Editing a minibinder against an HTH-type transcriptional regulator

The target is an HTH-type transcriptional regulator from Bacteroidota, possibly a single domain of it.

Target sequence: MQLDEGKEKFILAWGKLALEWGVNKTMGQVHALLLVAHSPLSCDDIMKHLKISRGNANTTIRALQDWGIVYKHNIVGDRKDYFIGEKDVWQVFTHILLKRKQKELDPMIKMLQNVSTVEGKCEASDEFCKMIRDLKHFSTKADSMLETILRSKGNMLLGGFMRMGK

Starting minibinder: SRRERVISILDRAFAVAKEILEKGDEEDALKVAVAALYMPFDFPFSLPSDDEDELERAERKAERILKILKKILEKSQ

Modelled complex:
Amino acid sequence: MQLDEGKEKFILAWGKLALEWGVNKTMGQVHALLLVAHSPLSCDDIMKHLKISRGNANTTIRALQDWGIVYKHNIVGDRKDYFIGEKDVWQVFTHILLKRKQKELDPMIKMLQNVSTVEGKCEASDEFCKMIRDLKHFSTKADSMLETILRSKGNMLLGGFMRMGK
Amino acid sequence: SRRERVISILDRAFAVAKEILEKGDEEDALKVAVAALYMPFDFPFSLPSDDEDELERAERKAERILKILKKILEKSQ
């Protein structure tokens, strides 16, 4: 398999996997392209390679930067914006998990807290109150797990770094 | 109901994942992070219909995640 063919297969496969993680396919493909690129890429480079519009490319690059898995890269003497992908697998996965927590879980917890203040006079046997309580327990446990993973990120990186020095 | 069973399985998966993170090493923690990427954290809010085929697929996915996490925990002991 030629190197360019392997890169194209990786880009397509990564895009499909990204969907399972709550990352849209174009975001996954742009991220993968930046990971396999020899050098930083401009928006025009991304548009040409993936055959997507400037609007789609700009929106996607902005989203990837917001997720913390793509960075702007400045080249001295060049006024164009260039971009690189985060290559540390731990940072990629934990940043995606953090974004999913912020996008999916945190708003639900906040909504459930607001409904609970209205629920304050409900009896424990009430079906609505039981449903709200059960949803809060689920969301709280999920949030606790995600925060534990995210807190472990720094210690795991340090521990792995120390072991590489062996 | 099947919905309630899926929620229960995911709740247990969260608990097993936390135990691994407390007891396991760095390799185990990476495995948990990968498993967490596949968890449907919005499940209780995302299925207003009672589509049995979708619920059955969600249940199988949740059971697979729990089984994987239990294996990780077993080996970390």

Every structure and binding change described here is a computational prediction, not an observation.

The first mutant changes the binder's Leu30 to Ile and Leu37 to Glu, and its predicted binding is greatly impaired. Both leucines sit in helix 2, Leu30 against the target's Trp90 and Phe93, and Leu37 against its Trp21, Phe93, Ile96 and Leu97. The mutant cannot be placed reliably on the target. Burying a charge among hydrophobic residues is probably costly, though neither edit is tested alone.

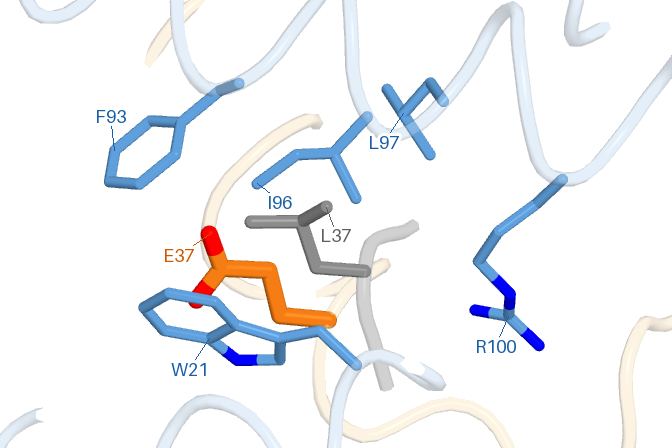
Leu37 to Glu, laid onto the earlier pose near target Trp21, Phe93 and Leu97, with the old side chain gray, the new one orange and target residues blue. The close-ups each come from a single predicted structure, whose polar contacts are dashed; the description keeps to bonds found in a majority of the models.

Leu10 to Phe with Ala33 to Val, applied to the starting design, yields a far looser predicted binder. Leu10, in helix 1, rests on the target's Phe138, while Ala33, in helix 2, grazes its Trp90, Leu97 and Ile149. Again no dependable pose emerges. Both edits add bulk, so either could be crowding the interface.

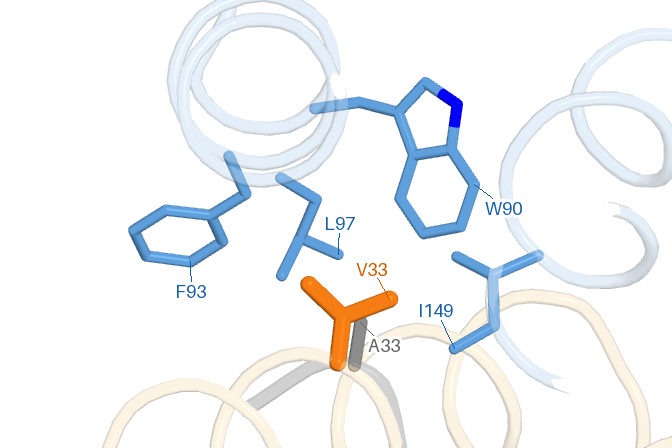
Ala33 to Val, with target Trp90, Phe93, Leu97 and Ile149.

In the Phe43 to Met mutant, the binder's modelled hold is much weaker, and its position on the target is uncertain. This helix 2 phenylalanine has no consistent target contact in the starting design, so the contacts do not explain the loss. The ring may support the binder's own shape.

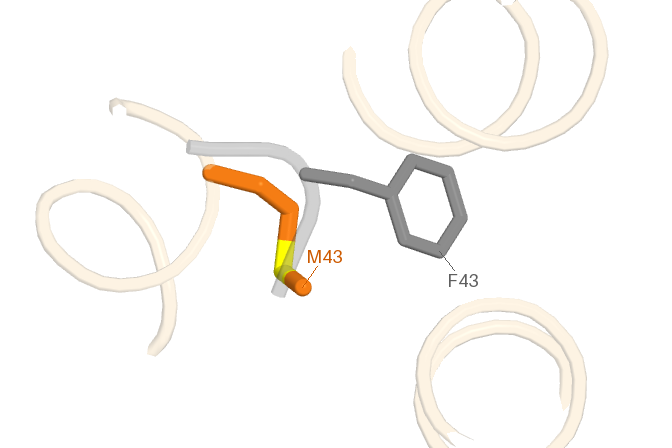
Phe43 to Met, with no target residue close enough to draw.

With Glu26 to Arg and Pro40 to Val, both in helix 2, predicted engagement of the target strengthens. Glu26 touches the target's Met156, Gly160 and Arg163, whereas arginine forms a salt bridge with its Asp88. Pro40 only brushes the target's Arg100, but valine packs against its Leu105, Ala142 and Leu146, plausibly filling a hydrophobic space. The binder shifts, losing two backbone hydrogen bonds to target Arg100 while its Tyr38 gains a hydrogen bond to target Glu20. The edits cannot be credited separately, and both carry forward in the best design so far.

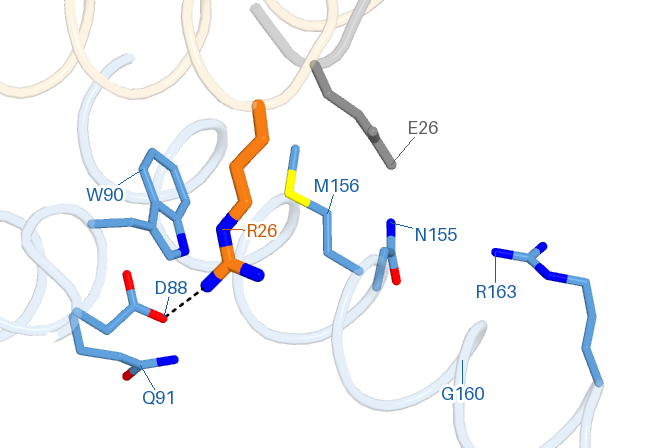
Glu26 to Arg, with target residues including Asp88, Met156, Gly160 and Arg163.

The next edits are Lys18 to Ser and Ala36 to Val, and computed binding worsens sharply. Lys18, in helix 1, hydrogen-bonds to the target's Ser144 and lies along its Met145, which the short serine scarcely reaches. In helix 2, Ala36 touches target Leu97, while valine meets Met145 and Leu146 instead. The binder's Tyr38 also loses its hydrogen bond to target Trp21. This pair alone cannot show which edit does the damage.

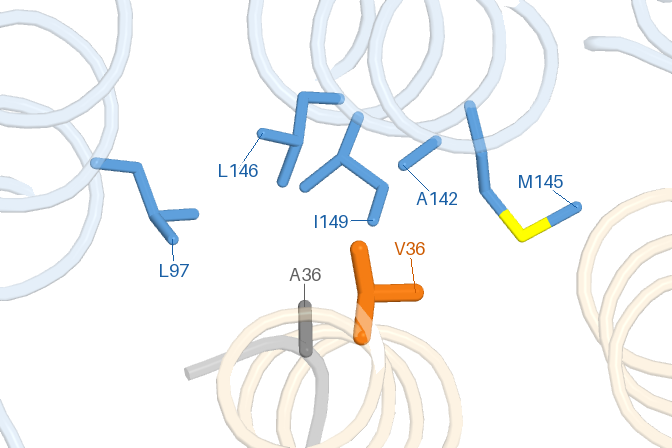
Ala36 to Val, with target Leu97, Ala142, Met145, Leu146 and Ile149.

With Ile7 to Val and Phe45 to Ala, binding rises in the model. In helix 1, Ile7 touches only the target's Asp134, whereas the smaller valine also reaches its His137 and Phe138, and the binder's Arg3 joins in against Asp134. Phe45, in helix 2, has had no stable contact since the pose shifted, and alanine makes none either. Helix 1 may now sit more snugly, although either edit could be responsible. Both join the best design so far.

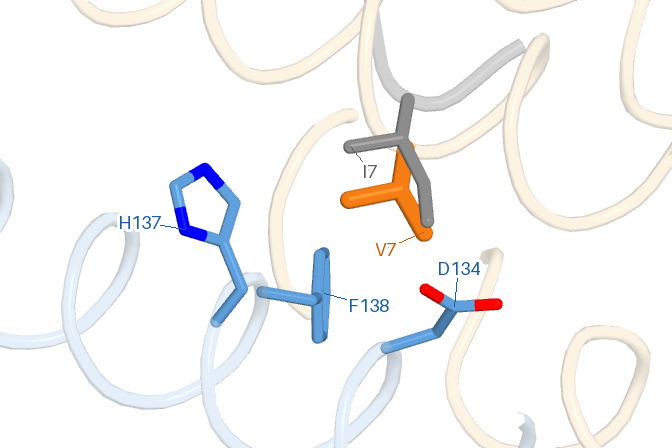
Ile7 to Val, with target Asp134, His137 and Phe138.

The Ala33 to Gly mutant is severely impaired in predicted binding. Alanine now packs against the target's Trp90, while glycine only skims its Leu97, Leu146 and Ile149. The pose moves, and the binder's Arg3 leaves target Met131 and Asp134. Glycine removes a methyl group and tends to destabilize helices, and either effect could account for the loss.

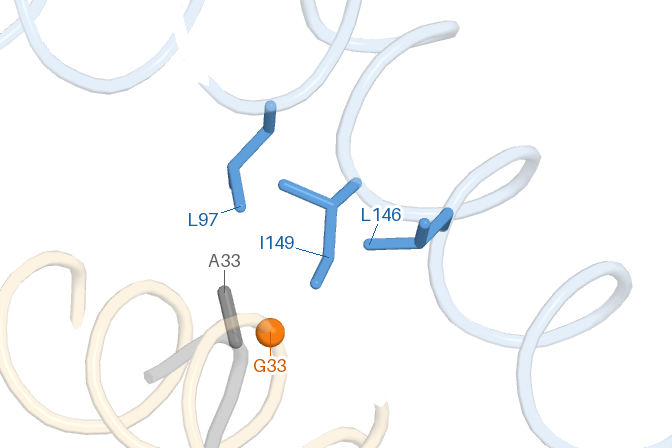
Ala33 to Gly, with the old binder laid onto the new pose near target Leu97, Leu146 and Ile149.

Lys18 to Ser with Ala36 to Val, now applied to the updated design, yields a looser predicted binder. Serine gives up the lysine's contacts with target Ser144 and Thr148 and hardly touches Met145. Valine keeps the alanine's contact with target Met145 but exchanges Leu97 for Ile149. Nearby, the binder's Leu21 loses target Thr148 and its Val32 loses Ile149, suggesting that the local packing is disturbed.

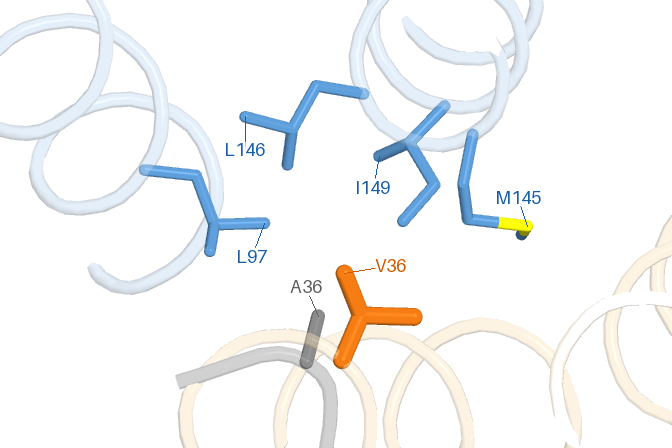
Ala36 to Val, with target Leu97, Met145, Leu146 and Ile149.

In the mutant combining Lys18 to Arg and Leu37 to Trp, the expected hold on the target is far weaker. Arginine preserves the hydrogen bond to target Ser144 but not the lysine's packing. Tryptophan abandons the leucine's site on target Trp21, Phe93 and Leu97 for Arg100, Glu104 and Leu146, and the whole binder shifts. The large ring probably does not fit the original site, though arginine may contribute to the loss.

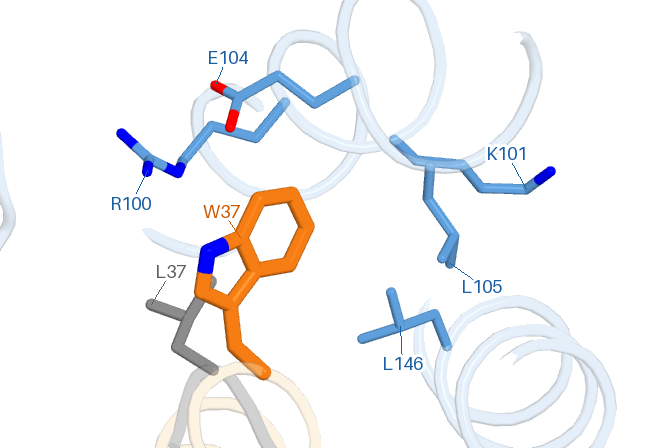
Leu37 to Trp, with the old binder laid onto the new pose near target Arg100, Glu104 and Leu146.

With Lys18 to Ser alone, modelled engagement falls steeply. As before, the contacts with target Ser144 and Thr148 disappear and Met145 is only grazed. The pose also changes, taking the binder's Arg3 away from target Met131 and Asp134. Serine is therefore enough to cause a predicted loss, and the earlier pairs do not establish that valine at position 36 is harmful.

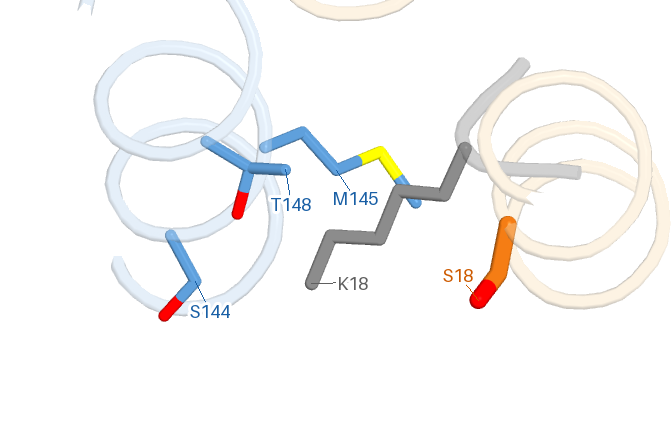
Lys18 to Ser, with target Ser144, Met145 and Thr148.

The next edit is Val34 to Thr, and predicted binding worsens greatly. This helix 2 valine packs against the target's Phe93, whereas threonine makes only glancing contact with Phe93 and Trp21. The binder's Val32 and Ala36 also lose target Ile149 and Leu97, respectively. Threonine has nearly valine's shape with a hydroxyl replacing a methyl, so the likely problem is polarity against an aromatic surface.

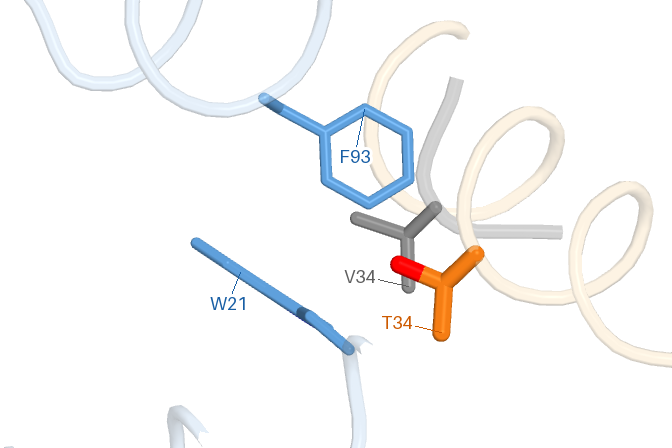
Val34 to Thr, with target Trp21 and Phe93.

With Pro48 to Ala, binding rises in the model. The proline, in helix 2, packs against the target's Met131 and Leu135, which alanine only brushes. The binder's Val7 and Ala17 also lose target Phe138 and Met145, respectively, so the contacts do not explain the gain. Alanine may simply suit the helical backbone better. The edit is carried into the best design so far.

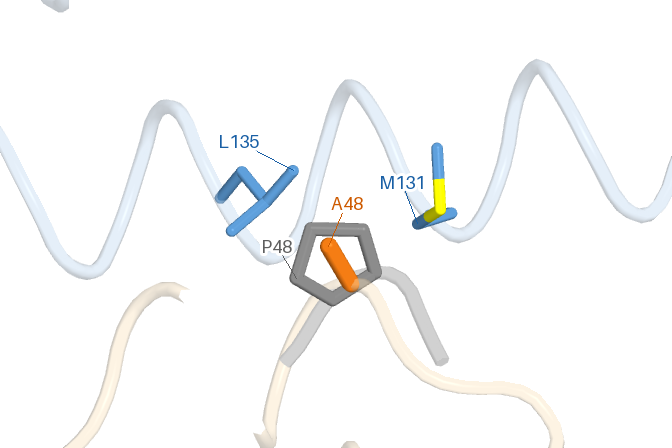
Pro48 to Ala, with target Met131 and Leu135.

The mutant with Tyr38 to Trp and Phe41 to Leu, both in helix 2, is heavily impaired in computed binding. Tyr38 packs against and hydrogen-bonds to the target's Glu20 and Trp21, while tryptophan, lacking the hydroxyl, finds no lasting contact. Phe41 spans target Arg100, Lys101, Glu104 and Leu146, but leucine retains only Arg100. An aromatic ring can lie well along the carbon chains of charged residues. Both edits remove contacts, and their costs cannot be separated.

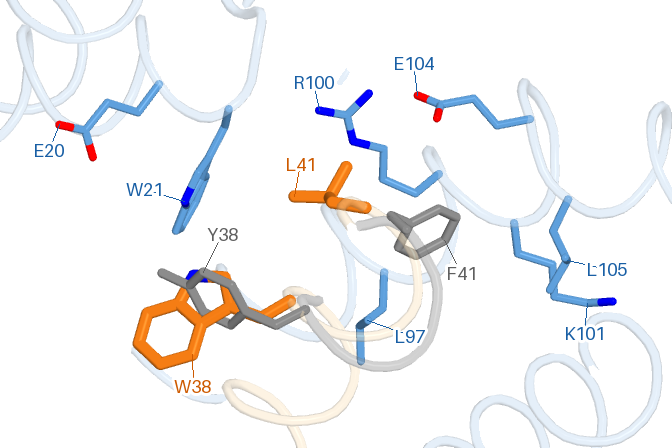
Phe41 to Leu and Tyr38 to Trp, with target residues including Glu20, Trp21, Arg100, Lys101 and Glu104.

Lys18 to Ala yields a predicted binder roughly equivalent to the best design so far, and it is not carried forward. Like serine, alanine loses the hydrogen bond to target Ser144 and most of the lysine's packing, while the binder's Ala17 regains target Met145. Those lost contacts therefore cannot by themselves explain the serine result. Lysine and alanine both favor helices more than serine does, which may be the relevant difference.

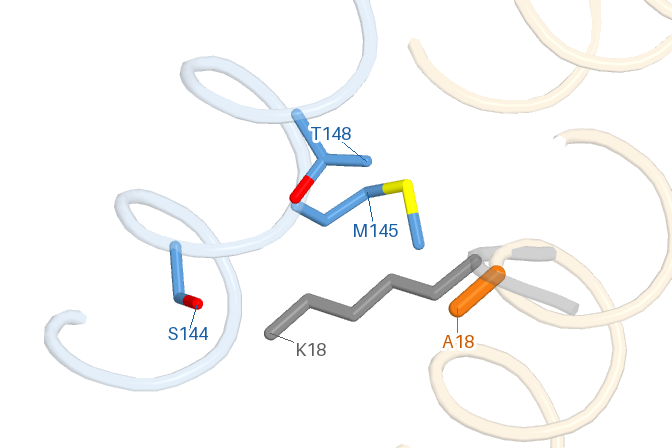
Lys18 to Ala, with target Ser144, Met145 and Thr148.

In the mutant with Leu21 to Ile and Leu37 to Phe, the predicted hold is much weaker. In helix 1, isoleucine keeps the leucine's contacts with target Thr148 and Ile149. Phenylalanine at position 37 keeps target Trp21 and Leu97 but trades Phe93 for Ile96 and Arg100, and the binder's adjacent Tyr38 comes away from Trp21. This suggests that the ring crowds its neighbor, although isoleucine may share the cost.

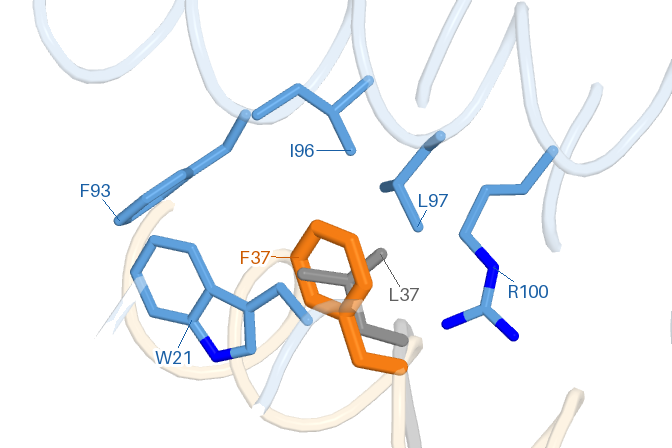
Leu37 to Phe, with target Trp21, Phe93, Ile96, Leu97 and Arg100.

With Asp25 to Glu and Leu30 to Glu, computed engagement drops markedly. Position 25 lies in a loop and has no regular target contact with either residue. Leu30 packs against the target's Val89 and Phe93, while glutamate sits on Val89 and Trp90, near the like-charged Asp88. Repulsion and poorer hydrophobic packing are the likely causes, even though the binder's Arg26 regains its salt bridge with Asp88. The loop edit is not tested separately.

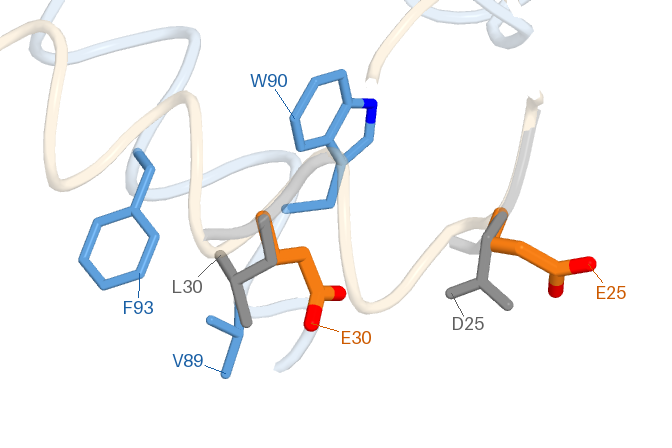
Leu30 to Glu and Asp25 to Glu, with target Val89, Trp90 and Phe93.

The next edits are Leu30 to Tyr and Leu47 to Pro, and predicted binding worsens drastically. Leu30 rests on the target's Val89 and Phe93, and Leu47, in helix 2, on its Leu135 and Phe138. The mutant has no trustworthy pose. Tyrosine may be too large for its site, while proline removes a hydrophobic contact and may distort the helix.

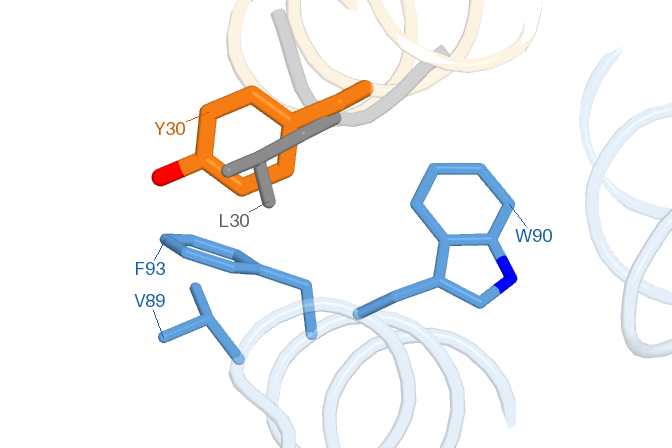
Leu30 to Tyr, with target Val89, Trp90 and Phe93.

The best design overall carries Ile7 to Val, Glu26 to Arg, Pro40 to Val, Phe45 to Ala and Pro48 to Ala. It is predicted to bind far better than the start, with a confidently modelled interface.

Final sequence: SRRERVVSILDRAFAVAKEILEKGDREDALKVAVAALYMVFDFPASLASDDEDELERAERKAERILKILKKILEKSQ

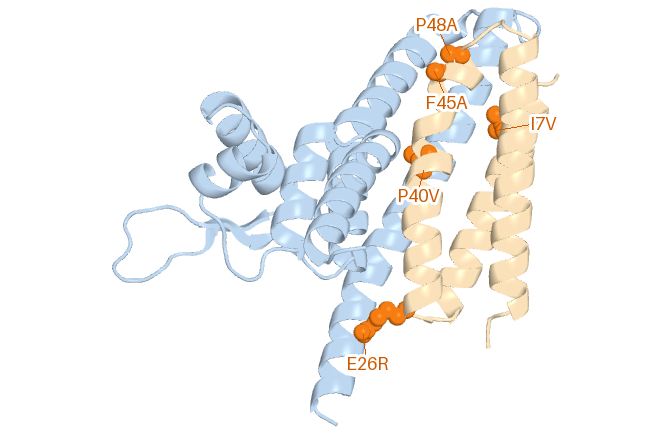
The final complex, with the target pale blue, the binder pale orange and side chains that differ from the start as orange spheres.

For this target, the predictions favor a helical binder with closely fitted hydrophobic side chains. In helix 2, they favor leucine at 30 and 37, alanine at 33 and valine at 34, together covering the target's Trp21, Val89, Trp90, Phe93 and Leu97. The binder's Val40 fits against target Leu105, Ala142 and Leu146, Tyr38 hydrogen-bonds to target Glu20 and Trp21, and Phe41 lies across target Arg100, Lys101 and Glu104. The binder's Phe43, Pro44 and Leu47 gather at target Phe138, and alanine is preferred to proline at 48.

In helix 1, the binder's Val7, Leu10, Phe14 and Leu21 follow the target from His137 to Ile149, although Phe14 is never varied. Position 18 accepts lysine or alanine, so its hydrogen bond appears dispensable, as does the salt bridge from the binder's Arg26, which the final interface lacks.

The single edits that the predictions disfavor are serine at 18, glycine at 33, threonine at 34 and methionine at 43. Acidic or bulky aromatic residues at 30 and 37, and replacements for Tyr38 or Phe41, also look best avoided, though that evidence comes only from paired edits.